The target was ubiquitin-like protein 5 from Chromadorea.

Target sequence: MASQTQGIQQLLAAEKRAAEKINEARKRKNQHLSPSEASKPLFSDRFRRVPKPVKMIEVTVNDRLGKKVRVKCNPNDTIGDLKKLIAAQTGTRHEKIVLKKWYVIYKDHITLMDYEIHDGFNFELYYQ

Starting nanobody, numbered sequentially: EVQLVESGGGLVQAGGSLRLSCVASGILFSDYPNAWYRQPPGNERDWVATILGSRTEYADSVKGRFTVSRDNAKNTLYLQMNSLEPEDTATYYCWDEYYGIWGQGTLVTVSS

The two are predicted to dock like this:
Amino acid sequence: MASQTQGIQQLLAAEKRAAEKINEARKRKNQHLSPSEASKPLFSDRFRRVPKPVKMIEVTVNDRLGKKVRVKCNPNDTIGDLKKLIAAQTGTRHEKIVLKKWYVIYKDHITLMDYEIHDGFNFELYYQ
Amino acid sequence: EVQLVESGGGLVQAGGSLRLSCVASGILFSDYPNAWYRQPPGNERDWVATILGSRTEYADSVKGRFTVSRDNAKNTLYLQMNSLEPEDTATYYCWDEYYGIWGQGTLVTVSS
């Protein structure tokens, strides 16, 4: 009963976090086109942030014909990146792939982490 | 014209090694995945390996024995096959996801 509403709110929160990250990346990219960027010290960039722990996860993708594909991926992958991996394992093009769960269509630019997708998650695979 | 051409197949004894090549012409390999597939005689085409940048993935049946790589300067995809088994006998195909095209295939026969 409440789990469907909670799932929708989690997806909306993931979309909001992804949108904020995209806006921050655009701002940094525009600042990086500045001619003065090339003169900055390099040693501080190597220690500016701690690399996030990257633990591979495995998701399953189930199509309408009952075919099940297991795909190893990174939580930092976007849904678009995952579609490319699925396409490679199924001999299709990523542009034809739609990933769903319940009534939610997962958007290409949002990461698996932002959608809170964990090891063992099962997607429903559709073709467009 | 746009095409993928595999080569390097042949007859090899079990335990042996082969290196397959897939040369792209009319296109350059992109930031999209490439893959190797194989089709055993009388069977469906099965996924073998995928490469996307530095990431590689393998079917369970070949993991640890096969290595996929790509040389962008030579516009060539490779499959190094070690410790070959008779069950590896198949026609091997390369595939490019960006253009959605297959190569013509190269036959690998592993005798016991």

Nothing here was measured; all structures and binding effects were predicted by computation.

## Design 1: P33G/Y98L

We begin with the starting nanobody as parent and two replacements, P33G/Y98L. In CDR1, P33 rested against target K84 and A88, while in CDR3 the backbone of Y98 hydrogen-bonded to target R93. Predicted binding was far weaker. No reliable complex emerged, and neither replacement could be blamed individually.

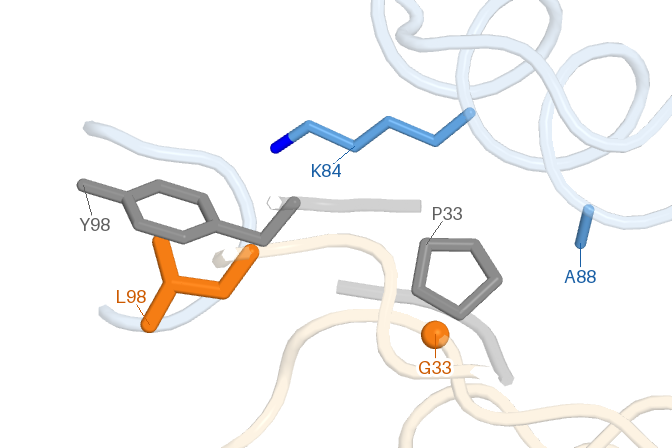
P33G/Y98L near target K84 and A88, with old side chains gray, new ones orange and target residues blue. Each close-up shows one of several predicted models, with close polar atoms joined by dashes; some don't hold up in repeat predictions, and the text doesn't count them.

## Design 2: R55F/E97Q/Y99G

Next came R55F/E97Q/Y99G. R55, in CDR2, formed a salt bridge with target D77. In CDR3, E97 lay against target A87, R93 and H94, hydrogen-bonding to the last, and Y99 grazed R93. This design ranked far worse, with no dependable placement. Removing two charges from the interface may have contributed.

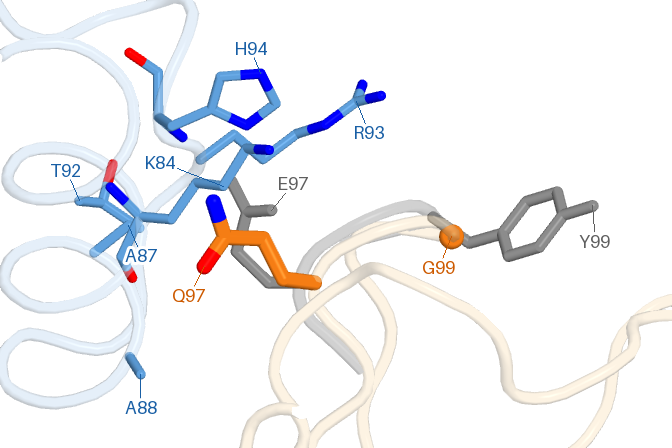
E97Q/Y99G overlaid on the parent's pose, near target A87, R93 and H94.

## Design 3: P33A

P33A alone put a methyl group where the proline ring had met target K84 and A88. It ranked far below the parent. The new contacts were uncertain, but the ring may have supplied both packing and loop rigidity.

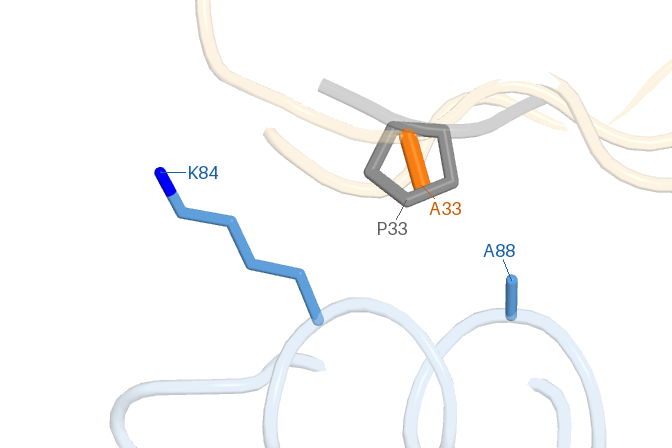
P33A beside target K84 and A88.

## Design 4: Y32W/R55Y/W95M

Y32W/R55Y/W95M changed the arginine paired with target D77, along with two aromatics. CDR1's Y32 touched target K84 and H94, and CDR3's W95 covered target A87, A88, G91 and T92. The result was much weaker predicted binding. Without a trustworthy structure, the effects of charge and shape could not be separated.

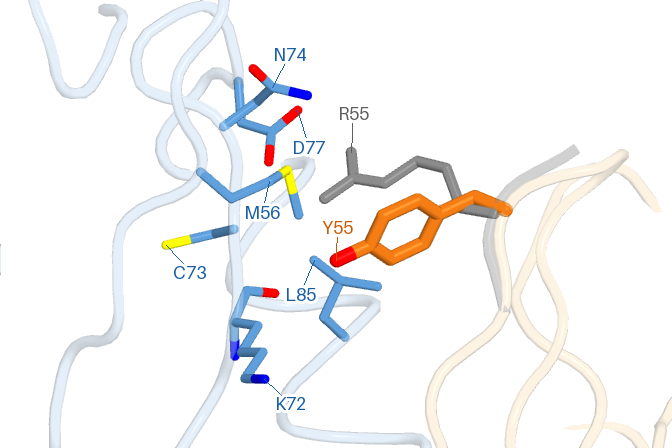
R55Y overlaid on the parent's pose, near target M56, N74 and D77.

## Design 5: L52V

L52V shortened a CDR2 leucine that only brushed target L85. The design ranked far worse and could not be placed reliably. So light a contact did not explain the loss.

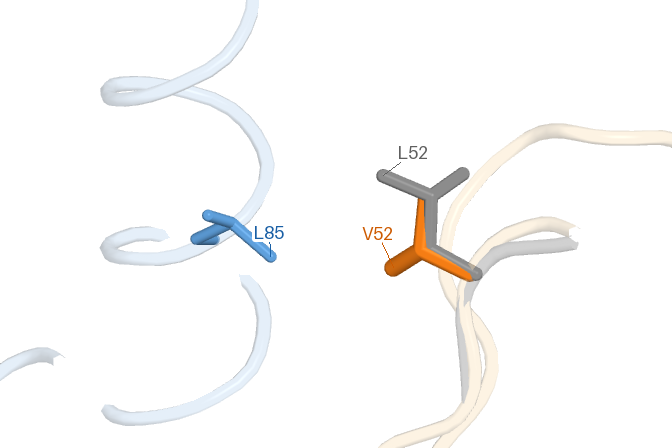
L52V overlaid on the parent's pose, beside target L85.

## Design 6: Y99D

Y99D introduced an acid where the tyrosine had skimmed target R93. Predicted binding was weaker. You might have expected a salt bridge, but no dependable complex appeared to support one.

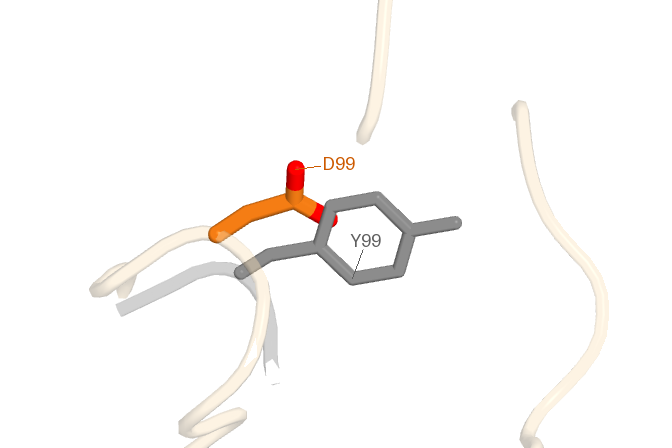
Y99D, with no target residue close enough to draw.

## Design 7: Y32F/R55A/E57T

Y32F/R55A/E57T removed a hydroxyl from the ring touching target K84 and H94, truncated the partner of target D77, and replaced a CDR2 glutamate that grazed target M56 and K72. It ranked much worse, leaving the binding mode unresolved. Losing the salt bridge was one possible cause.

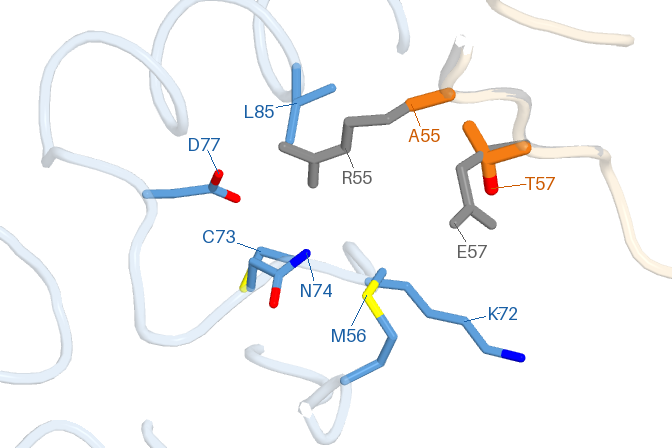
R55A/E57T overlaid on the parent's pose, near target M56, K72 and D77.

## Design 8: P33E/E57Q/W95Y

In P33E/E57Q/W95Y, the outgoing proline and tryptophan both touched the target helix at A88, while the glutamate lightly met target M56 and K72. Binding was predicted to be far weaker. No clear arrangement emerged, though P33A had already made loss of the proline a suspect.

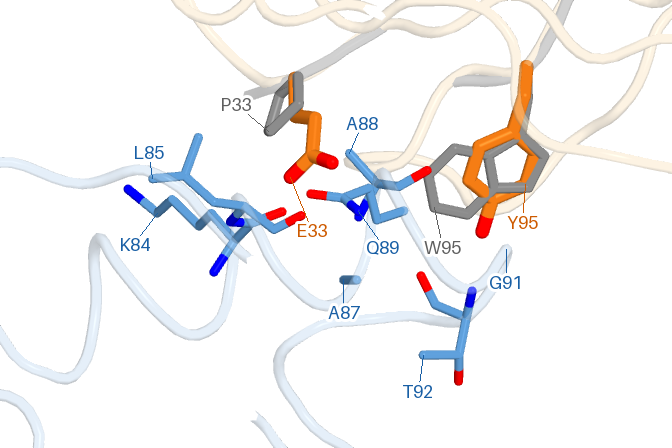
P33E/W95Y overlaid on the parent's pose, near target K84, A88 and G91.

## Design 9: R55K

R55K kept the positive charge that paired with target D77. It ranked worse than the parent, and its placement was uncertain. Charge alone was apparently insufficient at this site, where arginine's reach and broad hydrogen-bonding tip may have mattered.

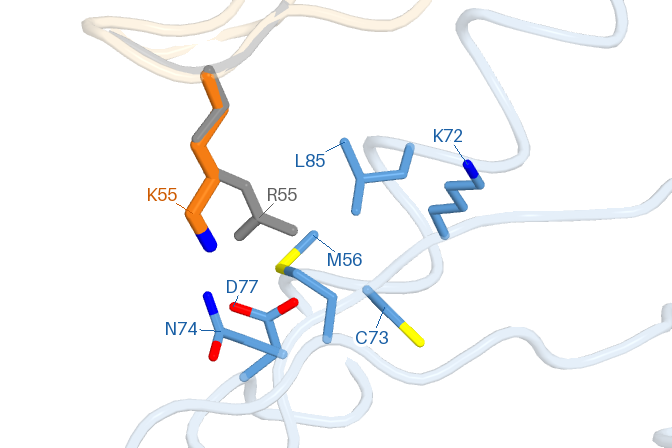
R55K overlaid on the parent's pose, near target N74 and D77.

## Design 10: E97Q

E97Q, now alone, turned the acid beside target A87, R93 and H94 into an amide of similar size. Predicted binding became far weaker, with no credible pose. Perhaps glutamine gave up attraction to target R93 while remaining too polar to bury cheaply.

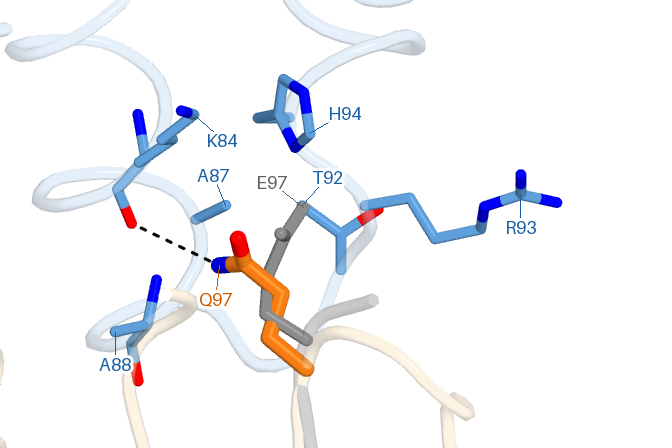
E97Q among target A87, R93 and H94.

## Design 11: R55V/G100N

R55V/G100N replaced the partner of target D77 and a CDR3 glycine that just reached target R93. The design ranked about the same, and the parent was kept. The nanobody sat differently, with V55 against target L42 and F43, and N100 brushing target K52 and P53. The tie therefore did not show that valine suited the original site.

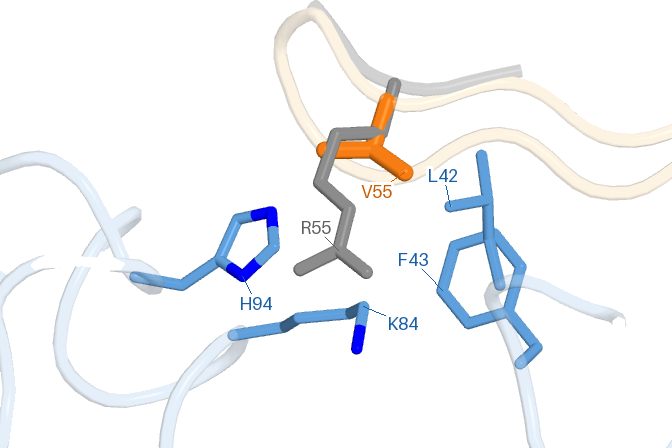
R55V with the parent overlaid on the new pose, near target L42, F43, K84 and H94.

## Design 12: P33K

P33K placed a long, positive side chain where proline had touched target K84 and A88. It ranked far worse and gave no reliable complex. Since glycine, alanine and glutamate had also appeared here in poorly ranked designs, the missing ring seemed a better explanation than charge repulsion alone.

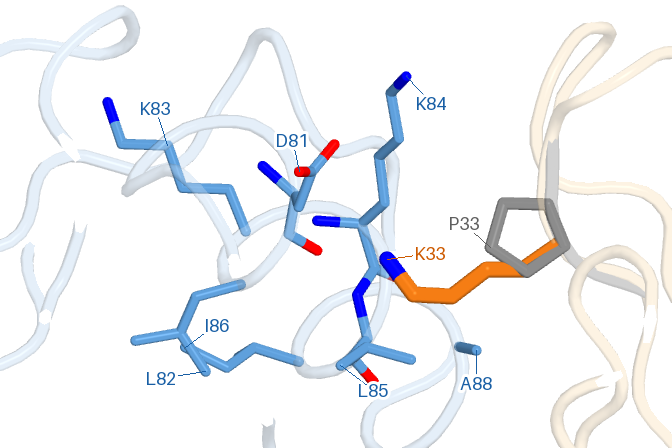
P33K overlaid on the parent's pose, near target K84, L85 and A88.

## Design 13: E97I

E97I put a branched hydrocarbon in place of the glutamate that touched target A87 and R93 and hydrogen-bonded to H94. Predicted binding was far stronger, and this design became the parent.

I97 settled against the target helix at K84, A87 and A88. Binder A35 gained contact with target A88, and W95 hydrogen-bonded to the backbone of target A87. Meanwhile, T50 eased away from target A88, and Y98 lost its bond to target R93. Two alanines and a lysine's hydrocarbon stem offer a nonpolar surface. Covering it probably outweighed the lost hydrogen bonds, a compensation that glutamine could not provide.

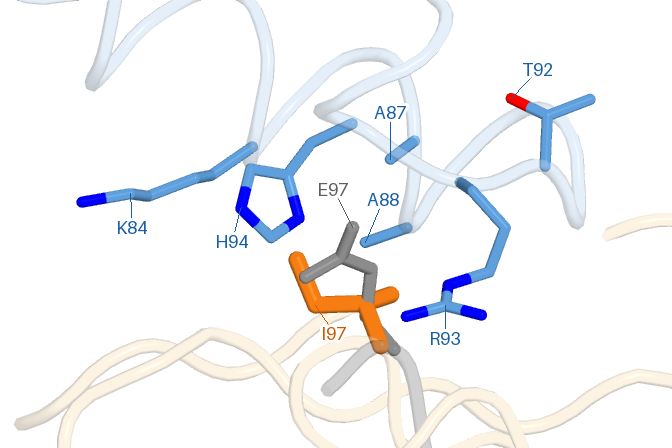
E97I among target K84, A87, A88 and H94.

## Design 14: L52V

L52V was then tried with I97 in place, again shortening the leucine that grazed target L85. It ranked far below the new parent, without a dependable pose. The contacts still offered no explanation, although leucine might have supported the shape of CDR2.

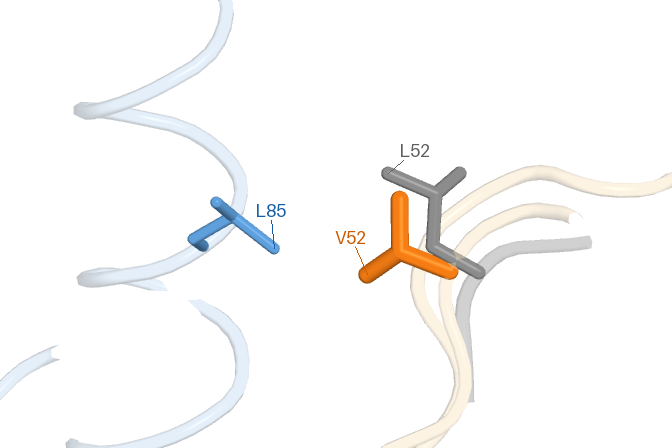
L52V overlaid on the parent's pose, next to target L85.

## Design 15: Y32R/R55V/E57G

Y32R/R55V/E57G replaced the ring against target K84 and H94, the arginine paired with target D77, and the glutamate now resting on target K72. Much weaker binding was predicted, and the geometry was unresolved. A positive charge near target K84, the missing salt bridge or a looser CDR2 could each have contributed.

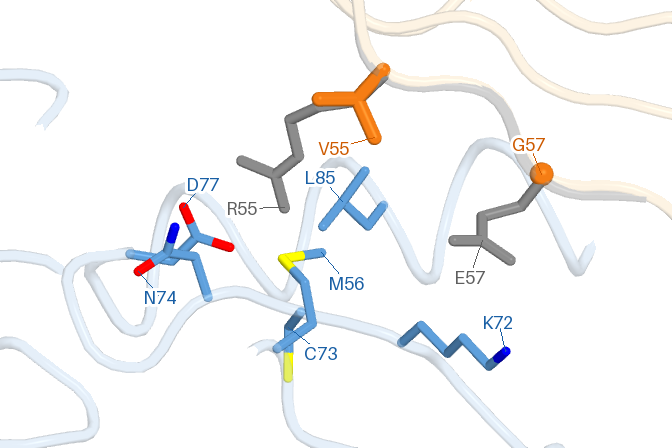
R55V/E57G overlaid on the parent's pose, near target K72 and D77.

## Design 16: T50N/E57W/G100Y

T50N/E57W/G100Y enlarged three residues. In CDR2, T50 lightly touched target A88 and Q89, and E57 leaned on target K72. G100 skimmed target R93. The design ranked better, and all three replacements were carried forward.

N50 now met target A88, and Y100 lay against target R93. W57 contacted target K72 and L85 and hydrogen-bonded to the K72 backbone. There were losses too: A35's contact with target A88, W95's bond to target A87, and framework W102's contact with target G91. Fuller packing at the replaced positions probably outweighed these, though no single replacement could be credited.

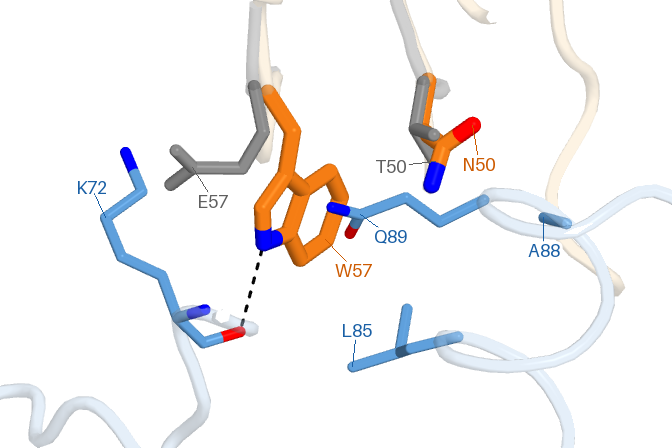
T50N/E57W near target K72, L85, A88 and Q89.

## Design 17: W57Q/W95F

W57Q/W95F exchanged two tryptophans for smaller residues. W57 lay against target K72 and L85, bonded to the K72 backbone, while W95 by now rested only on target G91. Predicted binding was stronger, and both replacements were kept.

Q57 hydrogen-bonded to the backbone of target R70 and K72 and to Q89, while touching V71 and K72. F95 retained the contact with target G91. Elsewhere, P33 reached target L85, A35 regained target A88, and Y100 bonded to the backbone of target G91. Glutamine's amide, both donor and acceptor, plausibly suited the target strand, and the smaller ring may have allowed closer seating. The two effects were not separated.

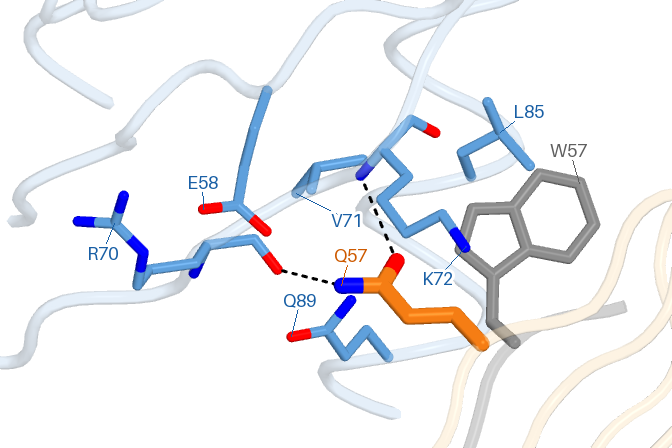
W57Q among target R70, V71, K72 and Q89.

## What this target wants from a binder

Design 17 was the best overall. It carried T50N/E57Q/W95F/E97I/G100Y and ranked far better than the start, with a confidently predicted interface.

Final sequence: EVQLVESGGGLVQAGGSLRLSCVASGILFSDYPNAWYRQPPGNERDWVANILGSRTQYADSVKGRFTVSRDNAKNTLYLQMNSLEPEDTATYYCFDIYYYIWGQGTLVTVSS

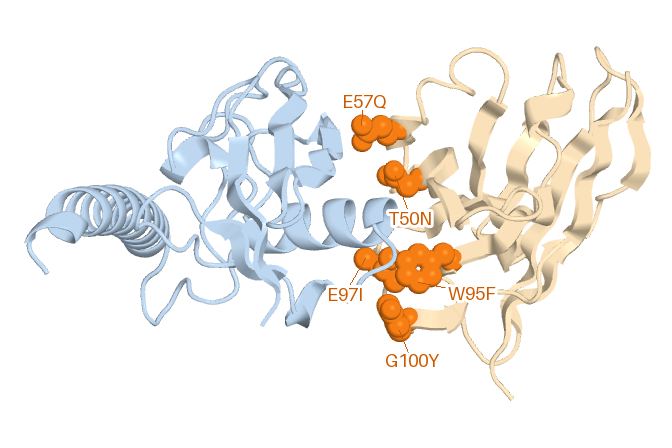
The final complex, with the target pale blue, the binder pale orange and side chains differing from the start as orange spheres.

Above all, the predictions favored nonpolar cover for the target helix at K84, A87 and A88. Isoleucine at binder position 97 was the clearest case, accompanied along that helix by Y32, P33, A35 and the polar N50.

Around this patch, they favored hydrogen bonds to the target's backbone: from Q57 to the strand at R70 and K72, and from the unchanged framework Y37 to the stretch from A88 to G91. Binder aromatics F95, Y100 and W102 lined the target loop from G91 to R93, W47 met target Q89, and R55 supplied the salt bridge to target D77. Support for the replacements at 50, 57, 95 and 100 came only from combinations.

The predictions argued against replacing binder P33, shortening L52 to valine, or introducing lysine at 55, glutamine at 97 or aspartate at 99. They favored matching each side chain to the surface it faced, even when the replacement bore little resemblance to the original.